# Fitting an antibody to an acyl carrier protein

How can an antibody grip a surface where charged, polar and oily side chains lie side by side? Covering the oily parts is favorable, but any polar group buried with them gives up water and needs a new partner. That is the problem posed by the helices and loops of this site on an acyl carrier protein from Streptomycetaceae.

Target sequence: MTDQQQPAPAIHPRLRDLLVHELRIEPDALNPTSTLAAIGLDSLAEVELSVLLTEEFGTPVTEDQITGLHTLENLNRFFISTSQEG

Starting antibody Fv: VH: EVQLVESGGGLVKPGGSLRLSCAASGYTFEDYFIHWVRQAPGKGLEWIGYIWLLAGLIHYNEKFKTRFTISVDKAKNSAYLQMNSLRAEDTAVYYCTRDSDYNQALEYWGQGTLVTVSS VL: DIQMTQSPSSLSASVGDRVTITCRASEDIYGYLAWYQQKPGKVPKLLIYDASTLQTGVPSRFSGTGSGTDYTLTISSLQPEDVATYFCQQAVSRSWTFGQGTKLEIK

Structure prediction before any mutation:
């Protein structure tokens, strides 16, 4: 698990909301350094997440892109880096 | 140790083109963002854009999108900034930078390469 | 784009003084804020990330606080080597933005 001496950065509130409320991932499991599998994001949840993110961004997000990220912190980076701005 | 070395700067006339190179070493190239940032003489920092190979993402500051292109050669662990239709206001030191392991900040900076656009 | 506005644009302080520099974002950036130091003639150096976490090797006199749109960099006891321009930067969206910079001088 994480062995950090400093507080880890928060997961983007909107991504957190999608993971917790839409995918029913336990809030306490959302450790940024954890693998996607360790937080409970199995293959079915990754498909569902790809659909949710496609809707969120208005551009295609594939399951392969999500699988390739490996960790929650990379998923967070992906979410932020794909986020539209006004 | 992580190192980033920019090259390709120089003097160019308005309307001309230059390609800047960033040779990266000491880490797994595709795992991290590479950004281009510039600083005009006596001015602040201006973000140009980034590439992140792991996720297949490229994104630009809208100001540069039509004239500047970021690309990579993974085999050479190198990123490039192609700059076209250069103008006097493009005169600046150009940096390549890499993000840190966990956070979204620019941890490693190259030494910069100077581009001067002048008649 | 999210605009980042730093205050003040410049300041002058004495060795030993407590110095604060502020950065305001045009919208909530959720703590995705970094501070950089650029000494004269040098490349920028990361000081603080995630609003409040010190980068390795940065002296403990530097600290960051803030949330939402308002963030602060503090130097608890100014030293001569802290003469530099300081920049904040947000990374909450795909487009990154720097503040305009704050030039710090010693009286």
């Amino acid at each position: 698990m994480t062995d950090q001496q400093q507080p880890a950065p928060a997961i983007h509130p909107r991504l957190r909301d999608l993971l917790v409320h839409e995918l029913r991932i336990e809030p306490d499991a959302l450790n940024p350094t954890s693998t996607l599998a360790a937080i409970g994001l199995d293959s079915l949840a990754e498909v569902e997440l790809s659909v949710l993110l496609t809707e969120e961004f208005g551009t295609p997000v594939t399951e392969d892109q999500i699988t390739g990220l490996h960790t929650l912190e990379n998923l967070n980076r992906f979410f932020i880096s794909t986020s539209q701005e006004g | 140790e992580v190192q980033l070395v920019e090259s390709g700067g120089g003097l160019v006339k308005p309307g001309g083109s230059l390609r800047l190179s960033c040779a990266a070493s000491g880490y797994t190239f595709e795992d991290y963002f590479i950004h281009w940032v510039r600083q005009a003489p006596g001015k602040g920092l201006e973000w140009i854009g980034y590439i992140w190979l792991l996720a297949g993402l490229i994104h630009y500051n809208e100001k540069f999108k039509t004239r500047f292109t970021i690309s990579v050669d993974k085999a050479k662990n190198s990123a490039y900034l192609q700059m076209n239709s250069l103008r006097a206001e493009d005169t600046a030191v150009y940096y390549c930078t890499r993000d840190s392991d966990y956070n979204q900040a620019l941890e490693y900076w190259g030494q910069g390469t100077l581009v001067t656009v002048s008649s | 784009d999210i605009q980042m506005t730093q205050s003040p644009s410049s300041l002058s302080a004495s060795v030993g003084d407590r110095v604060t520099i502020t950065c305001r974002a045009s919208e909530d950036i959720y703590g995705y804020l970094a501070w950089y130091q650029q000494k004269p003639g040098k490349v920028p150096k990361l000081l603080i990330y995630d609003a409040s976490t010190l980068q390795t090797g940065v002296p403990s006199r530097f600290s960051g606080t803030g949330s939402g749109t308002d963030y602060t960099l503090t130097i608890s006891s100014l030293q001569p080597e802290d003469v530099a321009t300081y920049f904040c930067q947000q990374a909450v969206s795909r487009s990154w933005t720097f503040g305009q910079g704050t030039k710090l001088e010693i009286k």

All structures and changes in binding here come from computation, not measurement. Residues are numbered sequentially along each chain.

## 1. Heavy-chain Asp101 to Tyr and Tyr102 to Ala

In CDR-H3, the backbone of Asp101 hydrogen-bonds to target Arg77, and Tyr102 rests against target Glu73. Are tyrosine at 101 and alanine at 102 likely to reinforce the interaction?

No, it is predicted to stay much as it is, so the starting design stands. Tyr101 takes over the Glu73 contact and Ala102 meets target Pro9. Backbone hydrogen bonds to target Arg77 and Ile80 disappear while heavy-chain His59 gains one to target Ser81, so gains and losses may cancel.

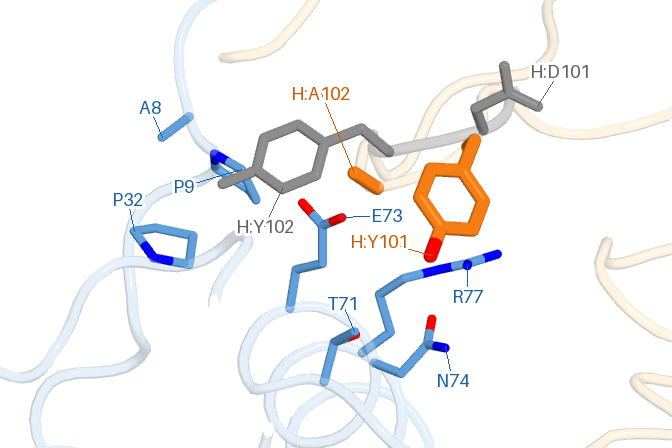
Heavy-chain Asp101 to Tyr and Tyr102 to Ala, with old side chains gray, new ones orange, and target residues including Pro9, Glu73 and Arg77 blue. These views use one predicted model apiece and draw its polar contacts as dashes; the discussion ignores those that don't recur across predictions.

## 2. Heavy-chain Asp99 to Asn and light-chain Tyr32 to Phe

Asp99 in CDR-H3 grazes target Arg77. Tyr32 in CDR-L1 hydrogen-bonds to the target backbone at Ala10 and His12 and leans on His12 and Ile80. How do asparagine and phenylalanine affect affinity?

No discernible effect is predicted, and neither is kept. Asn99 still grazes Arg77, while Phe32 lies against Ala10 and His12 without hydrogen bonds. The ring may matter more than its hydroxyl, though the paired change leaves this uncertain.

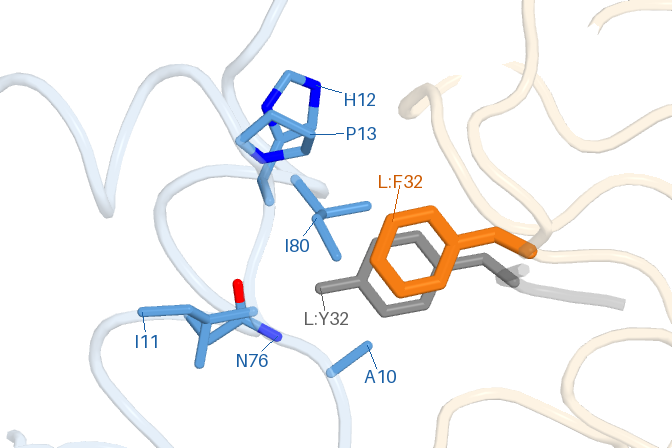
Light-chain Tyr32 to Phe, with target Ala10, His12 and Ile80.

## 3. Light-chain Thr53 to Ser

Thr53 in CDR-L2 has no lasting contact with the target. What consequence does serine have for binding?

None is expected, and threonine stays. Serine makes no steady contact either, so the missing methyl group probably lies outside the working interface.

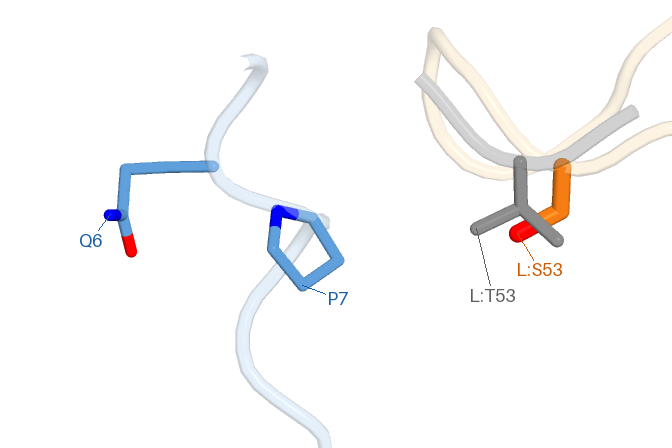
Light-chain Thr53 to Ser, with target Gln6 and Pro7.

## 4. Heavy-chain Leu57 to Phe

Leu57 in CDR-H2 sits against target Phe78 and Ser81. Is phenylalanine likely to reinforce the interaction?

No, the modelled interaction is about the same, and leucine remains. Phe57 meets the same partners, while heavy-chain Phe33 loses touch with Ser81. The larger side chain apparently adds little useful packing.

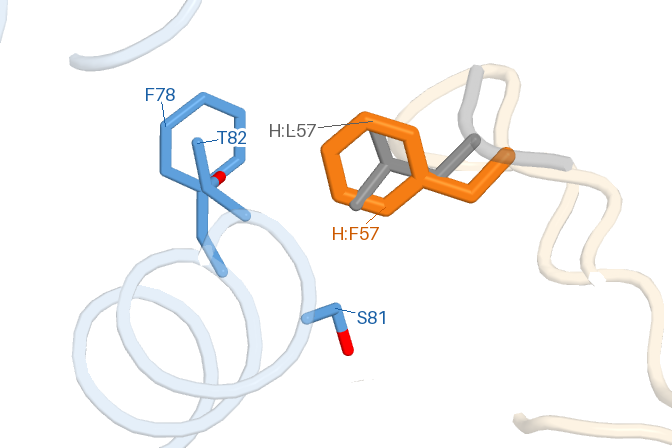
Heavy-chain Leu57 to Phe, with target Phe78, Ser81 and Thr82.

## 5. Heavy-chain Tyr102 to Phe and light-chain Asp50 to Glu

Tyr102 contacts target Glu73, and Asp50 in CDR-L2 contacts target Pro9. What do removing the hydroxyl and lengthening the acid do to affinity?

Predicted affinity increases, and both mutations are carried forward. Phe102 only brushes target Arg77, and Glu50 only brushes target Ala8. These contacts do not explain the gain, and neither mutation can be credited alone.

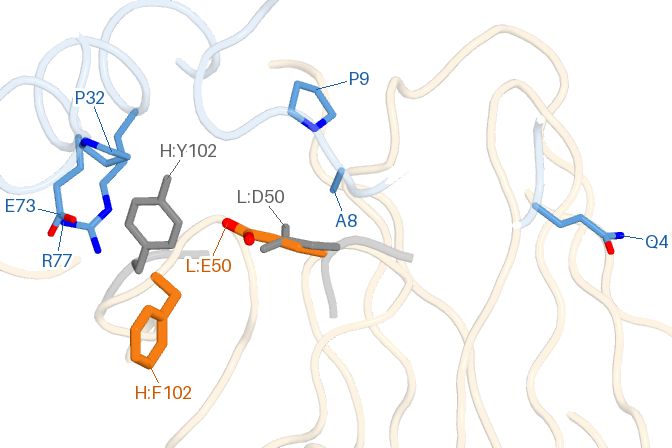
Heavy-chain Tyr102 to Phe and light-chain Asp50 to Glu, with target Ala8, Pro9, Glu73 and Arg77.

## 6. Heavy-chain Leu54 to Asp and light-chain Gly31 to Ala

Leu54 in CDR-H2 skims target Gly68, Leu69 and Asn74, and Gly31 in CDR-L1 skims target Ala8. What follows for binding when they become aspartate and alanine?

Binding is predicted to become far weaker, and the candidate is dropped. No reliable bound arrangement emerges, so there are no new contacts to read. A charge beside oily Leu69 may be costly, but the alanine could also contribute.

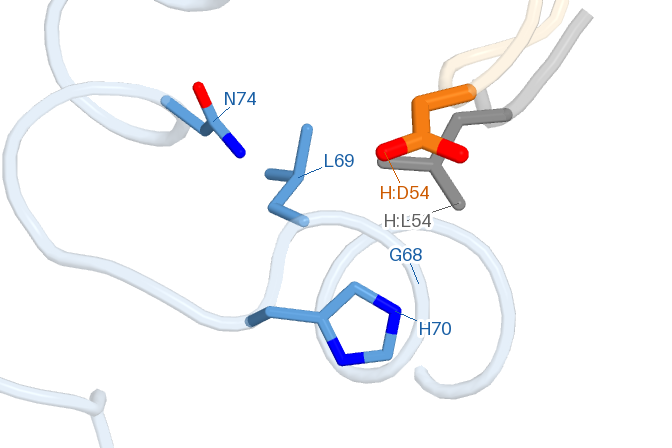
Heavy-chain Leu54 to Asp, with target Gly68, Leu69 and Asn74.

## 7. Light-chain Ala91 to Gly and Val92 to Ile

Both CDR-L3 residues lightly touch target Ile80, and Val92 also grazes target His12. Are glycine at 91 and isoleucine at 92 likely to reinforce the interaction?

Yes, it is predicted to be reinforced, and both join the best design so far. Ile92 settles against His12 while Gly91 stays marginal, and neighboring residues lose contacts with target Ser83 and Glu85. Isoleucine's extra carbon plausibly improves the fit, though its effect is not isolated.

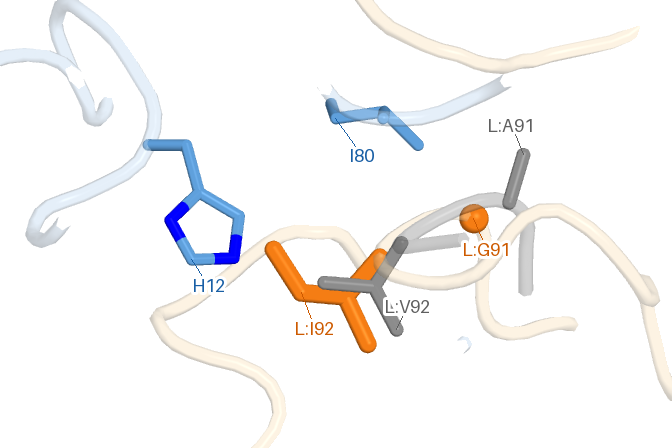
Light-chain Ala91 to Gly and Val92 to Ile, with target His12 and Ile80.

## 8. Light-chain Tyr32 to His

Tyr32 now hydrogen-bonds to the target's Asn76 and His12 backbone, and covers its Ile80. How does histidine affect affinity?

Computed affinity decreases sharply, so tyrosine stays. His32 holds no stable contact, and the antibody shifts on the target. Since phenylalanine is tolerated in candidate 2, the likely need is a large, mostly nonpolar ring, which the smaller, more polar histidine cannot supply.

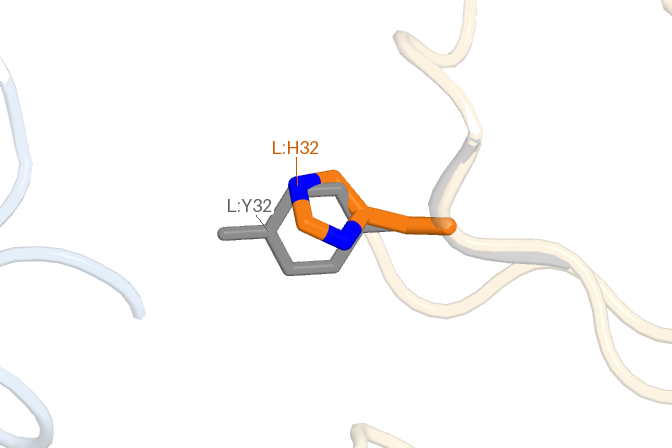
Light-chain Tyr32 to His, with the old binder laid onto the new pose.

## 9. Light-chain Gly31 to Tyr

Gly31 has only a glancing contact with target Pro9. What consequence does tyrosine have for binding?

Modelled binding becomes stronger, and the mutation is kept. Tyr31 just reaches target Gln6, while heavy-chain Tyr50 and Leu57 give up contacts, so the contacts offer no clear explanation. A later model shows Tyr31 hydrogen-bonding to Gln6 and lying against Pro9, which suggests a hold on the target's N-terminal stretch.

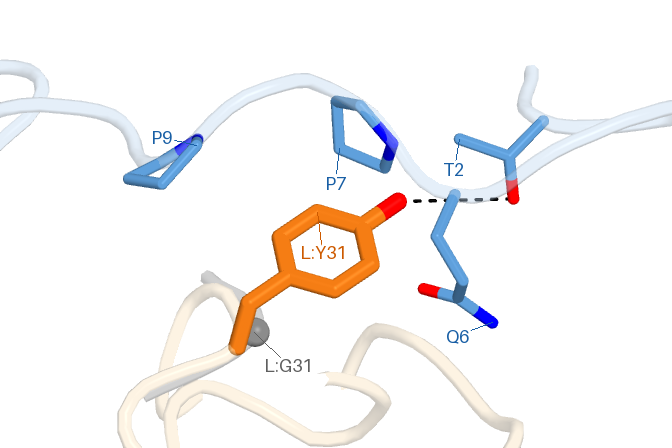
Light-chain Gly31 to Tyr, with target Gln6, Pro7 and Pro9.

## 10. Light-chain Arg94 to His

Arg94 in CDR-L3 rests on target Ser81. Is histidine likely to reinforce the interaction?

No, it is expected to undermine it, and arginine stays. Yet His94 touches target Ser81, Gln84 and Glu85 and hydrogen-bonds to the Ser83 backbone. Losing a positive charge near Glu85 may outweigh these added contacts, although no salt bridge is seen there.

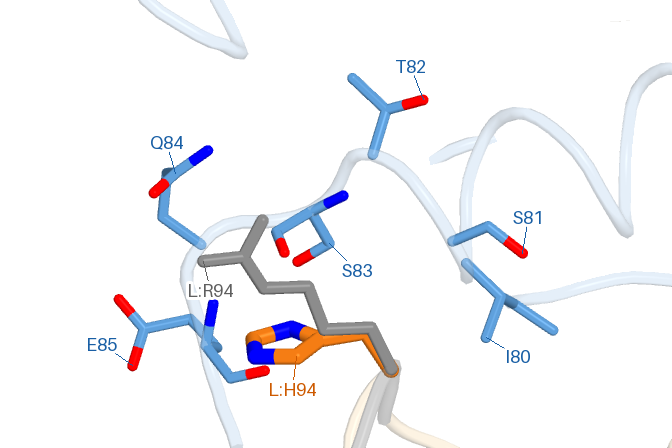
Light-chain Arg94 to His, with target Ser81, Ser83, Gln84 and Glu85.

## 11. Light-chain Gly91 to Ser

Gly91 scarcely reaches target Ile80. What is the effect of serine on affinity?

None is discernible in the prediction, and glycine remains. Ser91 is just as peripheral, suggesting that this position accepts a small side chain without gaining from it.

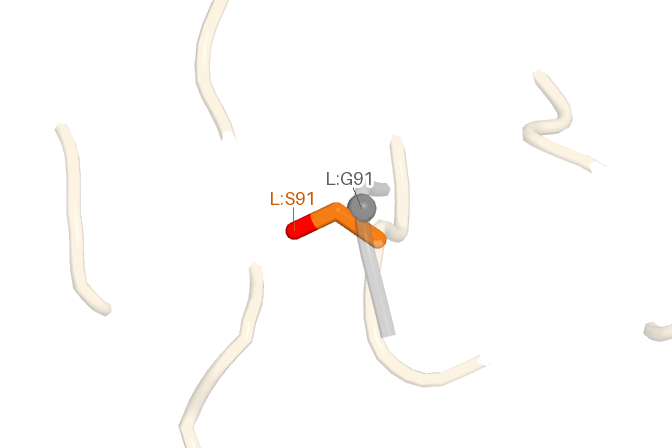
Light-chain Gly91 to Ser, with no target residue near enough to draw.

## 12. Heavy-chain Trp52 to Tyr and light-chain Arg94 to Lys

Trp52 in CDR-H2 spans target Asn74, Arg77 and Phe78, while Arg94 meets target Ser81. What happens to binding with tyrosine and lysine in their places?

It is predicted to become much weaker, and both are discarded. The antibody can no longer be placed with confidence. Tyrosine may be too small to replace the broad indole on this helix, but lysine may share the blame.

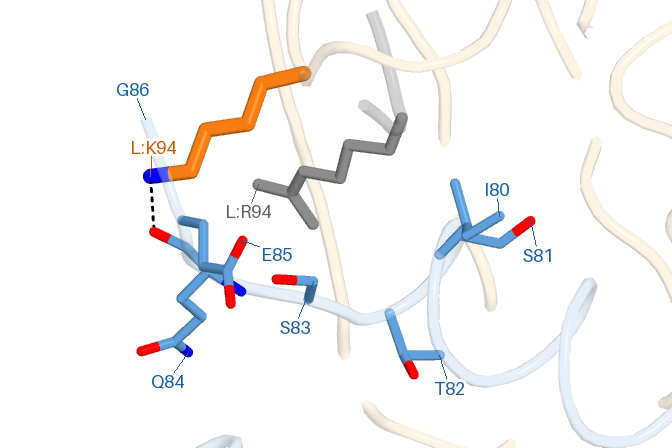
Light-chain Arg94 to Lys, with target Ser81, Gln84 and Glu85.

## 13. Heavy-chain Tyr50 to Asn and light-chain Arg94 to His

Tyr50 in CDR-H2 now only brushes target Ser81, on which Arg94 rests. Are asparagine and histidine likely to reinforce the interaction?

No, it is predicted to be severely undermined, and neither is kept. Asn50 has no steady partner, heavy-chain Leu57 leaves Ser81, and His94 hydrogen-bonds to the target backbone at Ile80 and Ser83. The drop exceeds that from histidine alone, so the Tyr50 ring probably supports the packing around Ser81.

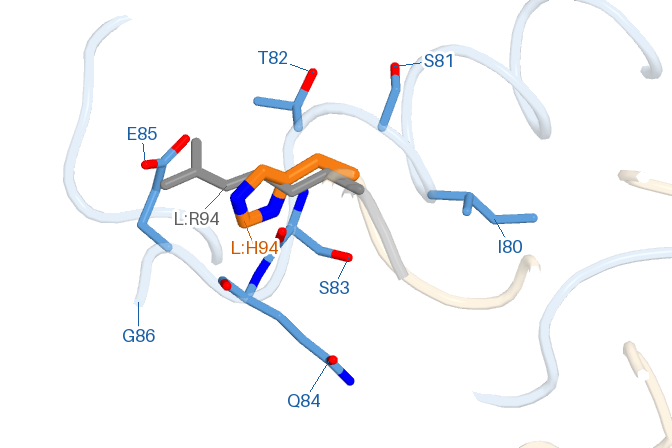
Light-chain Arg94 to His, with target Ile80, Ser81, Ser83 and Gln84.

## 14. Heavy-chain Leu57 to Ile

In the best design so far, Leu57 touches target Ser81 but no longer Phe78. How does isoleucine affect affinity?

Predicted affinity increases, and the mutation is retained. Ile57 reaches both residues, heavy-chain Tyr50 closes onto Ser81, and heavy-chain Phe102 meets target Pro32. Since phenylalanine brings no gain in candidate 4, branching near the backbone may suit this spot better than added bulk.

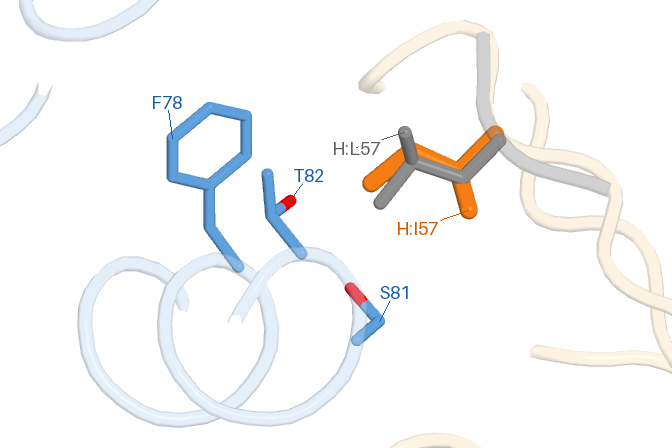
Heavy-chain Leu57 to Ile, with target Phe78, Ser81 and Thr82.

## 15. Heavy-chain Asp101 to Tyr and light-chain Tyr31 to Asp

Asp101 holds target Arg77 through a backbone hydrogen bond. Tyr31 hydrogen-bonds to target Gln6 and lies against it and Pro9. What consequence does exchanging these side chains have for binding?

Computed binding becomes stronger, and both are kept. Tyr101 preserves the backbone bond, adds a hydrogen bond to target Thr71, and spreads across target Glu73, Asn74 and Arg77. Asp31 touches target Ala8. Replacing an acid near Glu73 with a ring plausibly helps, but neither mutation is isolated. Tyr101 brings no net gain beside Ala102 in candidate 1, so its surroundings seem to matter.

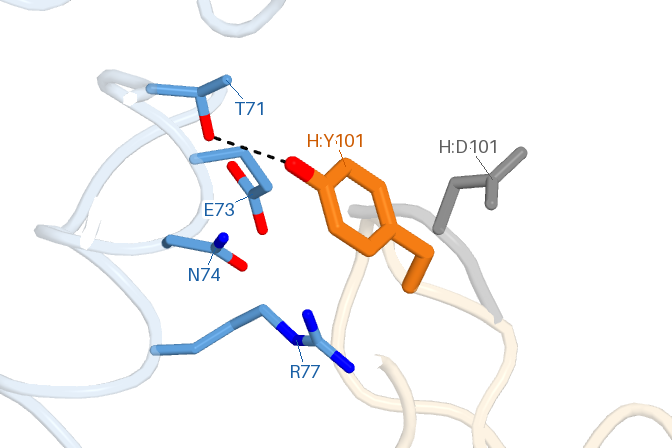
Heavy-chain Asp101 to Tyr, with target Thr71, Glu73, Asn74 and Arg77.

## What this target wants

Candidate 15 is the best overall, with far stronger predicted binding than the start and a confidently modelled interface. It carries heavy-chain Ile57, Tyr101 and Phe102, and light-chain Asp31, Glu50, Gly91 and Ile92.

Final sequence: VH: EVQLVESGGGLVKPGGSLRLSCAASGYTFEDYFIHWVRQAPGKGLEWIGYIWLLAGIIHYNEKFKTRFTISVDKAKNSAYLQMNSLRAEDTAVYYCTRDSYFNQALEYWGQGTLVTVSS VL: DIQMTQSPSSLSASVGDRVTITCRASEDIYDYLAWYQQKPGKVPKLLIYEASTLQTGVPSRFSGTGSGTDYTLTISSLQPEDVATYFCQQGISRSWTFGQGTKLEIK

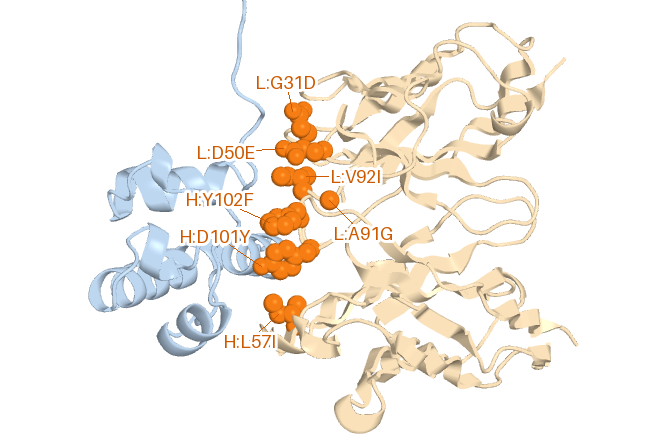
The final complex, with the target pale blue, the binder pale orange and side chains that differ from the start as orange spheres.

The predictions favor aromatic cover over the target helix bearing Arg77, Phe78 and Ser81. Heavy-chain Phe33, Tyr50, Trp52, Tyr101 and Phe102 supply it, alongside branched Ile57. Heavy-chain Asp99 forms a salt bridge with Arg77 in the final model, although asparagine is tolerated earlier.

On the light chain, they favor a six-membered aromatic ring at 32 by target His12 and Ile80, a small residue at 91 with isoleucine at 92, and arginine at 94 by target Ser81.

They disfavor histidine at light-chain 32 or 94. With less certainty, because these mutations come in pairs, they also argue against shrinking the heavy-chain rings at 50 and 52 or placing an acid at heavy-chain 54.